Single replacements in a nanobody designed against a minimal CRISPR polymerase domain-containing protein

The target is a minimal CRISPR polymerase domain-containing protein from an unclassified Flavobacterium, possibly just one domain of it.

Target sequence: MHNIYIRIDCDNVGDKIEFALYNDDPETAQKISDSIKINIKWLIDNMNQISKGKVLLIGSDDILFETNEEFFNIQKLENLRQEFFMKTNITLSIGVGISIIDALTNLNIAKISGKNRIILNRHSL

Starting nanobody, numbered sequentially along the chain: QVQLVESGGGLVQPGGSLRLSCAASGFTFSDYVMNWYRQVPGQGLEWVTSINIFGNTLYADSVKGRFTVSRDNPKSTVSLQMNSLKPEDTGVYYCMAENVFEYGLKHWGQGTQVTVSS

Predicted complex (target, then binder):
């Protein structure tokens, strides 16, 4: 039974905030920032609910999460990714692996492949 | 004070269309993702579609291409256009509002019955 590492990164947050500021709309920029903050908490709570794991790292727009292969469910993770988008209008790039490095590598593959996706199919599951 | 009121349900033949509406009051509608759920007889509550505060939509596979969700923020309404209805679409349809700035804050409507039957 292997540990599963899930690295989650919010796509293009800086760009979306800067776009609002370039349009002289700091209120929208603040709303974007506030929405991400609260919904990162929502995401962590729901990941704990579906996988009985733990957060190893939490940032303003990124997470590293650890769980067990027994509790990992790719479809539930995909559902959370879509739900996060509906709540925030921010897409997530996600890398899943059997080590932290594997998860980071898969996150990078997600990003260079166009973002807004989960990569796990190399050597993890 | 907070209210969501669905309307537009009814009896329709297979292949027909209905348009549901949900009128909201007592909260800042533009801060909420709007969702449609349905309770199908003999099954649990099923998510149908969502429309976020920016107008982006997501649909369950079973309704994709047949249903269209839209929102009118000035009127505080969300609508569900249901085309090519099937008997499997029969159920009680609920709208649900979920706040994007306050975790766990949800409001539910009372539901409207949709019956697709010959």
């Amino acid at each position: 039974m292997h540990n599963i590492y899930i690295r989650i990164d919010c796509d293009n947050v800086g760009d979306k905030i800067e776009f609002a500021l370039y349009n002289d709309d700091p209120e929208t920029a603040q709303k974007i920032s506030d929405s991400i903050k609260i919904n990162i908490k929502w995401l962590i709570d729901n990941m704990n609910q579906i996988s009985k794991g733990k957060v190893l790292l939490i940032g303003s727009d990124d997470i590293l999460f650890e769980t067990n292969e027994e509790f990992f469910n790719i479809q539930k993770l995909e559902n959370l990714r879509q739900e996060f988008f509906m709540k925030t209008n921010i897409t997530l790039s996600i890398g899943v692996g059997i080590s932290i490095i594997d998860a980071l590598t898969n996150l990078n593959i997600a990003k260079i492949s166009g973002k807004n996706r989960i990569i796990l199919n190399r050597h993890s599951l | 004070q907070v209210q969501l009121v669905e309307s537009g349900g009814g009896l329709v033949q297979p292949g027909g269309s209905l348009r549901l509406s949900c009128a909201a009051s007592g909260f800042t509608f533009s801060d909420y993702v709007m969702n449609w759920y349905r309770q199908v007889p003999g099954q649990g509550l099923e998510w149908v579609t969502s429309i976020n505060i920016f107008g982006n939509t997501l649909y369950a596979d079973s309704v994709k291409g047949r249903f269209t969700v839209s929102r009118d923020n000035p009127k505080s309404t969300v609508s569900l256009q249901m085309n090519s209805l099937k008997p499997e679409d029969t159920g009680v349809y609920y709208c649900m509002a979920e706040n994007v700035f306050e975790y766990g804050l949800k409001h539910w409507g009372q539901g409207t019955q949709v019956t697709v039957s010959s």

All structures and binding outcomes described here are computed predictions rather than measurements.

The first mutant carries L58R in the nanobody's CDR2, where leucine packs against target Q82 and M86. The replacement is predicted to weaken binding greatly, and the starting design remains the reference. The mutant has no reliable placement on the target, perhaps because a long, charged side chain is a poor substitute for leucine against methionine.

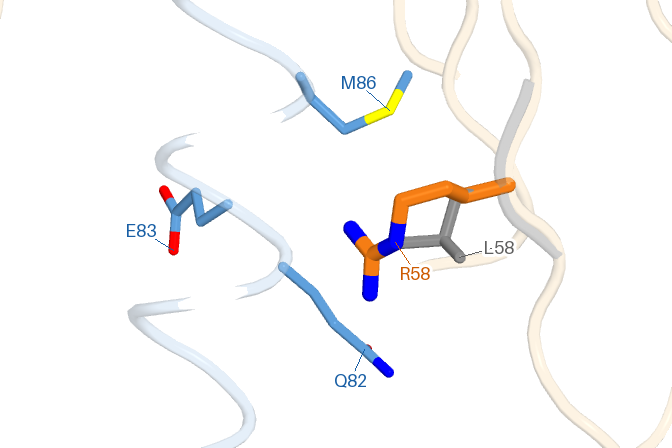
L58R overlaid on the earlier design's pose near target Q82, E83 and M86, with the old side chain gray, the new one orange and target residues blue. Here and below, any dashes link polar atoms that lie close in one sampled model; the discussion ignores those that don't recur across predictions.

N56S shortens a CDR2 residue that rests on target F85 and hydrogen-bonds to target N89. This mutant is predicted to bind much more tightly and becomes the reference. Serine keeps both interactions, while nanobody F54 gains packing on target I32 and T88, and nanobody F101 on target D34. The smaller polar side chain may let the loops settle closer without giving up the hydrogen bond.

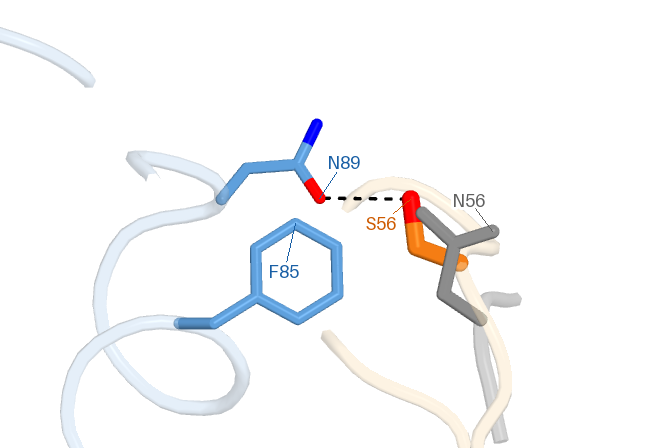
N56S with target F85 and N89.

With S56 in place, N52Q lengthens the CDR2 asparagine that packs on target M86 and hydrogen-bonds to target N89. Binding is predicted to be severely impaired, so the reference stands. No dependable pose emerges. Glutamine offers the same amide, but its extra methylene probably carries that group out of position.

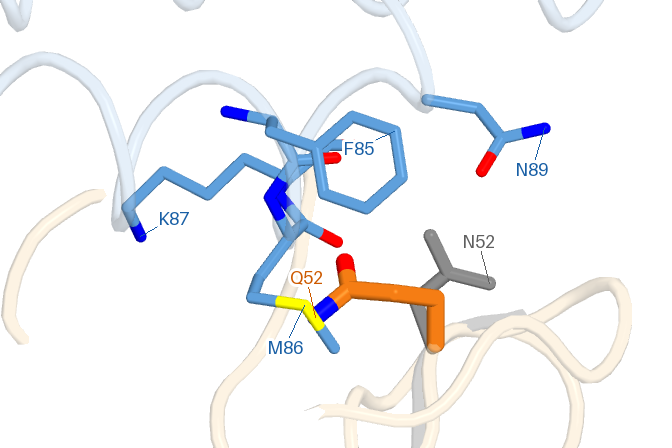
N52Q overlaid on the earlier design's pose, with target F85, M86, K87 and N89.

N52S puts a shorter side chain at the same contact with target M86 and N89. The mutant is predicted to bind far more weakly and is set aside. Its position on the target is uncertain. Serine may fall short of N89, which together with the glutamine result suggests that reach matters here as well as polarity.

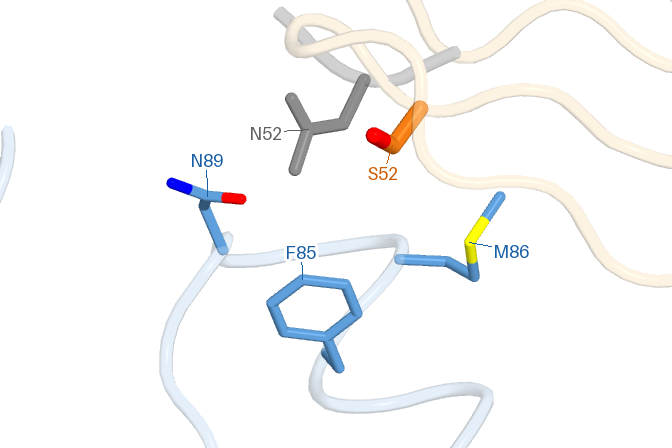
N52S with target F85, M86 and N89.

In CDR1, V33H replaces a valine that lies against target M86. A large loss of binding is predicted, and valine is retained. The complex cannot be modelled with confidence, plausibly because the larger, polar imidazole suits the methionine less well than a compact hydrocarbon does.

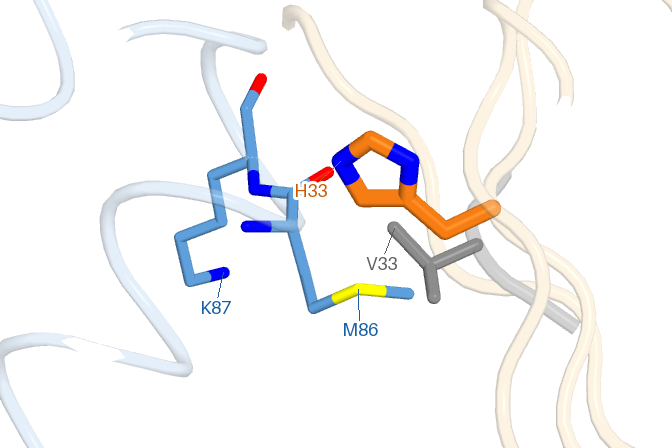
V33H with target M86 and K87.

S50M changes a CDR2 serine that only grazes target M86. It is predicted to weaken binding sharply and is not adopted. The mutant finds no convincing binding mode. Although a methionine could in principle pack against another, there may be too little room for one here.

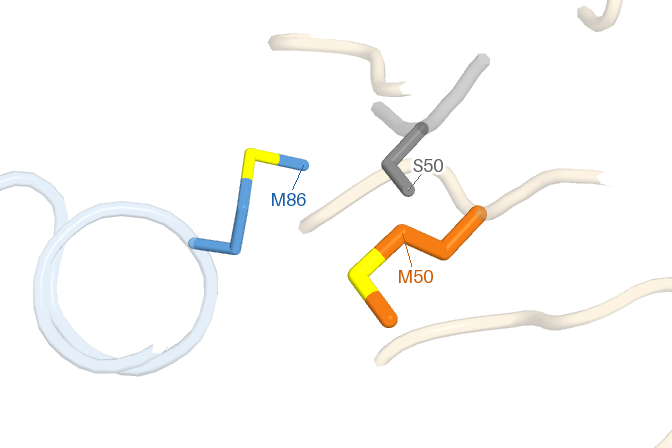
S50M with target M86.

S56F places an aromatic ring where the nanobody's serine touches target F85 and hydrogen-bonds to target N89. Predicted binding is much weaker, and S56 stays. No trustworthy pose is obtained. Phenylalanine cannot make the side-chain hydrogen bond, and its bulk probably works against the close fit that serine seems to allow.

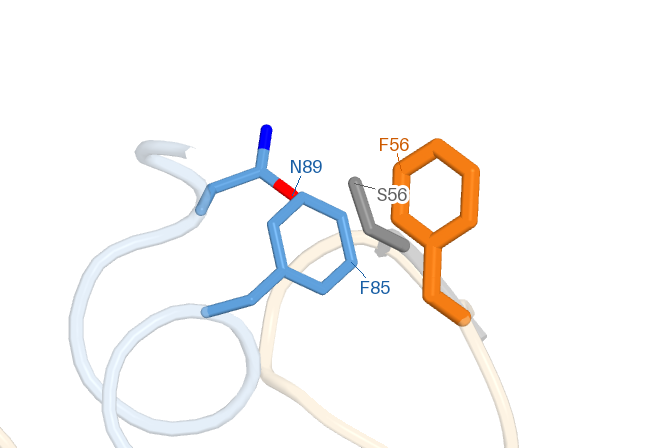
S56F with target F85 and N89.

F54Y adds a hydroxyl to the CDR2 ring that packs on target I32, T88 and N89. The mutant is predicted to bind more weakly, leaving the reference unchanged. Tyrosine keeps the contact with N89 but leaves I32 and T88, and nanobody F101 loses target D34. The hydroxyl may be hard to accommodate beside the nonpolar isoleucine, displacing the ring.

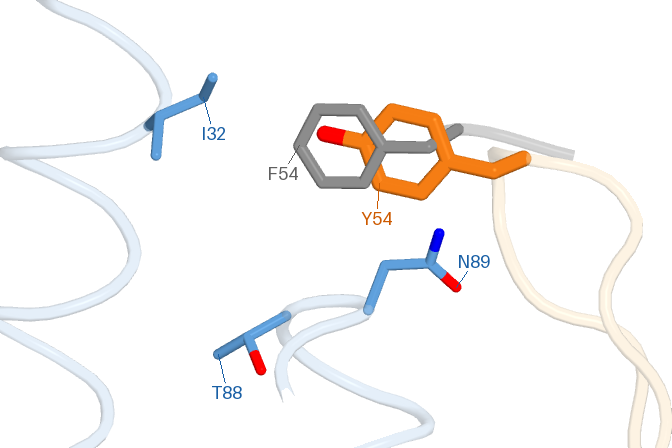
F54Y with target I32, T88 and N89.

S50I introduces a branched hydrophobic residue in place of the serine at the edge of target M86. This replacement is predicted to impair binding greatly and is dropped. The nanobody again lacks a well-defined pose, consistent with a space too tight for isoleucine as well as methionine.

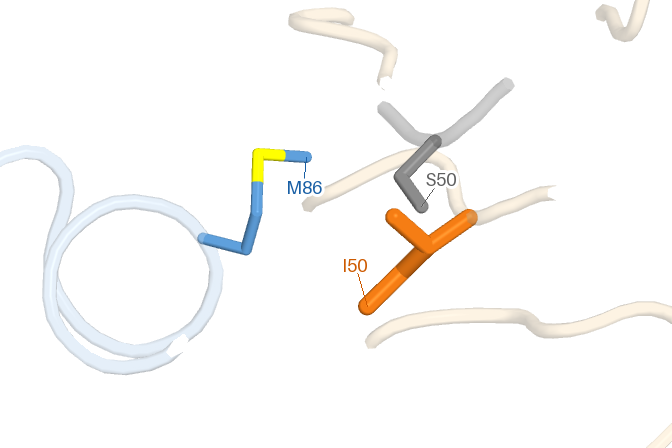
S50I with target M86.

In CDR3, V100T alters a valine whose side chain packs on target K87 and whose backbone hydrogen-bonds to target N39. Binding is predicted to be essentially unchanged, and the reference keeps valine. Threonine preserves the hydrogen bond but loses the packing on K87. Its similar shape probably holds the backbone in place, and the lost contact appears to matter little by itself.

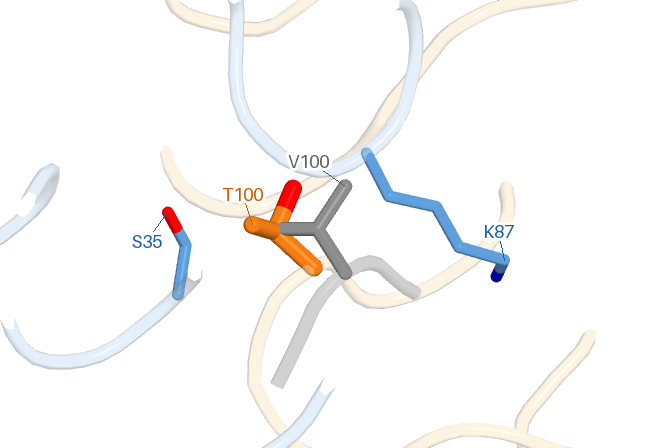
V100T with target S35 and K87.

F101W enlarges the CDR3 ring that lies on target D34 and S35. It is predicted to weaken binding and is not carried forward. Tryptophan keeps those contacts and also reaches target K31 and I38, but nanobody F54 comes away from target I32 and T88, and the backbone of nanobody V100 loses its hydrogen bond to target N39. The larger ring seems to gain local packing by shifting the rest of the interface.

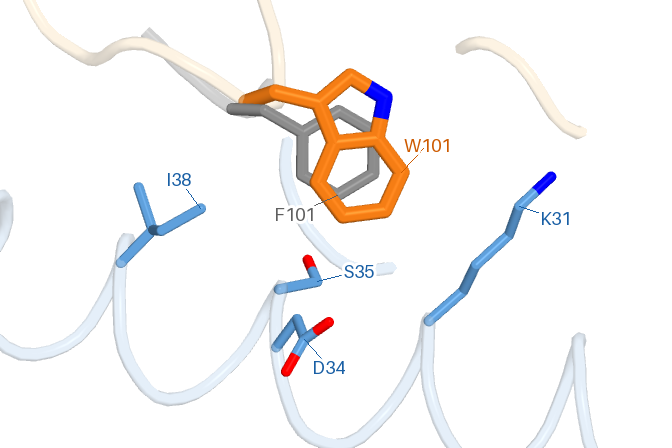
F101W with target K31, D34, S35 and I38.

N52F substitutes a ring for the nanobody amide that contacts target M86 and hydrogen-bonds to target N89. The prediction is for far weaker binding, so asparagine is kept. The model gives no credible arrangement of the complex. Phenylalanine removes the hydrogen-bonding group and adds bulk, at a site that appears to need both the size and the chemistry of asparagine.

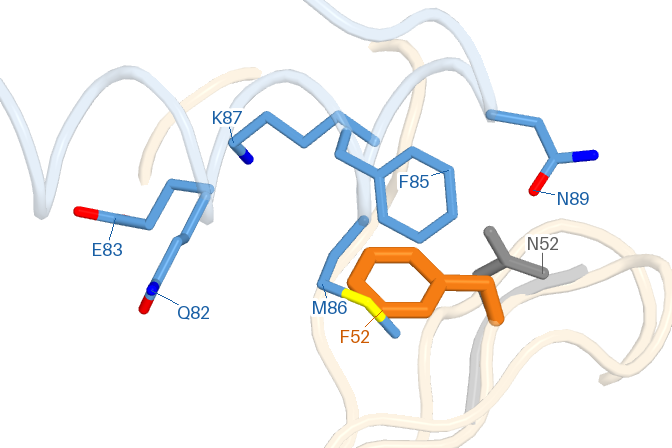
N52F overlaid on the earlier design's pose, with target Q82, E83, F85, M86, K87 and N89.

S50D brings a negative charge to the nanobody position that brushes target M86. The mutant is predicted to bind much more weakly and is discarded. Its pose is unresolved, so contacts offer no explanation. Burying a carboxylate beside methionine could be costly, but the simplest reading is that aspartate, like methionine and isoleucine, is larger than this site allows.

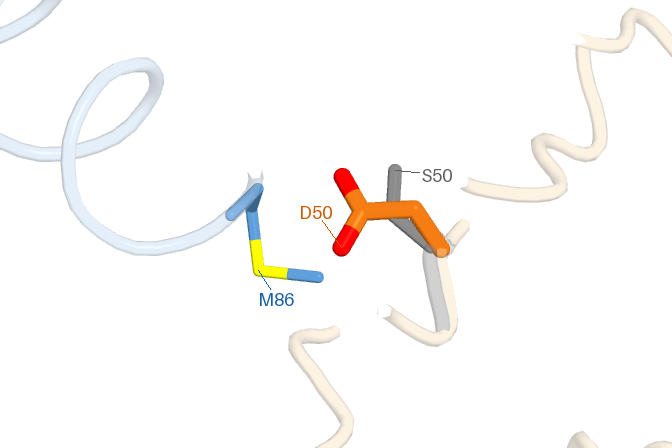
S50D overlaid on the earlier design's pose, with target M86.

F101H puts a smaller, more polar ring in place of the phenylalanine on target D34 and S35. The replacement is predicted to impair binding, and F101 remains. Histidine makes no persistent contact with the target. Nanobody F54 also loses target I32, and nanobody V100 loses both its hydrogen bond to target N39 and its packing on target K87. Taken with the tryptophan result, this suggests that a nonpolar ring of phenylalanine's size helps seat CDR3.

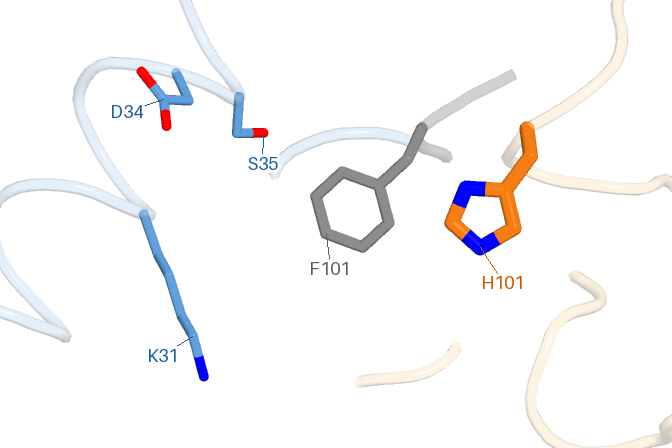
F101H with target K31, D34 and S35.

E98D shortens the acidic CDR3 residue that forms a salt bridge with target K87. It is predicted to strengthen binding, and this mutant becomes the reference. Aspartate keeps the salt bridge, and nanobody V100 gains packing on target S35. The shorter side chain may draw the loop closer, although it also lies near the like charge of target E83, so the contacts explain the gain only in part.

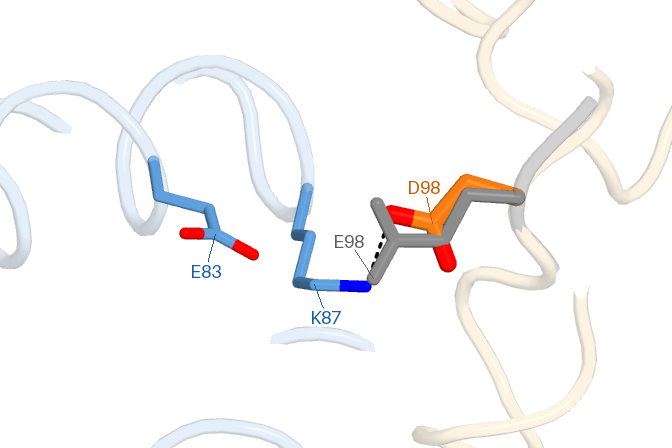
E98D with target E83 and K87.

The best design overall combines N56S and E98D. It is predicted to bind much more tightly than the starting nanobody, with moderate confidence in the modelled interface.

Final sequence: QVQLVESGGGLVQPGGSLRLSCAASGFTFSDYVMNWYRQVPGQGLEWVTSINIFGSTLYADSVKGRFTVSRDNPKSTVSLQMNSLKPEDTGVYYCMADNVFEYGLKHWGQGTQVTVSS

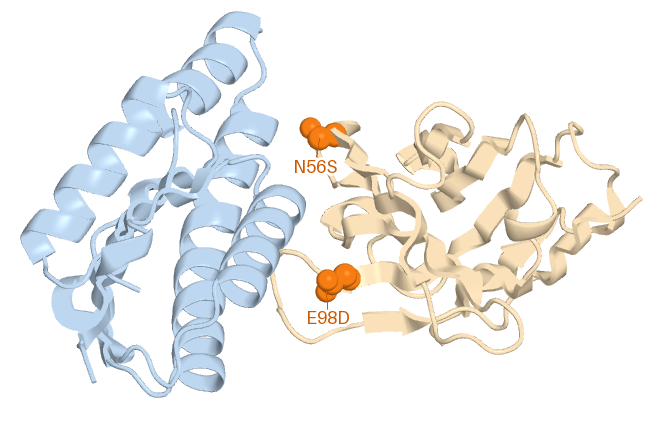
The whole final complex, with the target pale blue, the nanobody pale orange and the side chains that differ from the start as orange spheres.

The predictions favor a binder that fits closely around target M86 and the adjacent loop residue N89. On the nanobody, this means compact hydrophobic residues against M86 (V33 and L58), a very small residue beside it (S50), an asparagine that hydrogen-bonds to N89 and the M86 backbone (N52), and a small polar residue that meets F85 and N89 (S56). They also favor phenylalanine at nanobody position 54, against target T28, I32, T88 and N89, and at position 101, against target K31, D34 and S35.

Target K87 is best paired with a short acidic side chain at nanobody position 98, while position 100 supplies a backbone hydrogen bond to target N39 with either valine or threonine. Nanobody D31 forms a salt bridge with target K31, and nanobody Y103 packs on target I38, K41 and W42 and hydrogen-bonds to target D45, but neither was varied, so their importance is untested. The predictions argue against added bulk or charge around target M86, against longer, shorter or aromatic substitutes for nanobody N52, against a ring at position 56, and against larger or more polar rings at positions 54 and 101.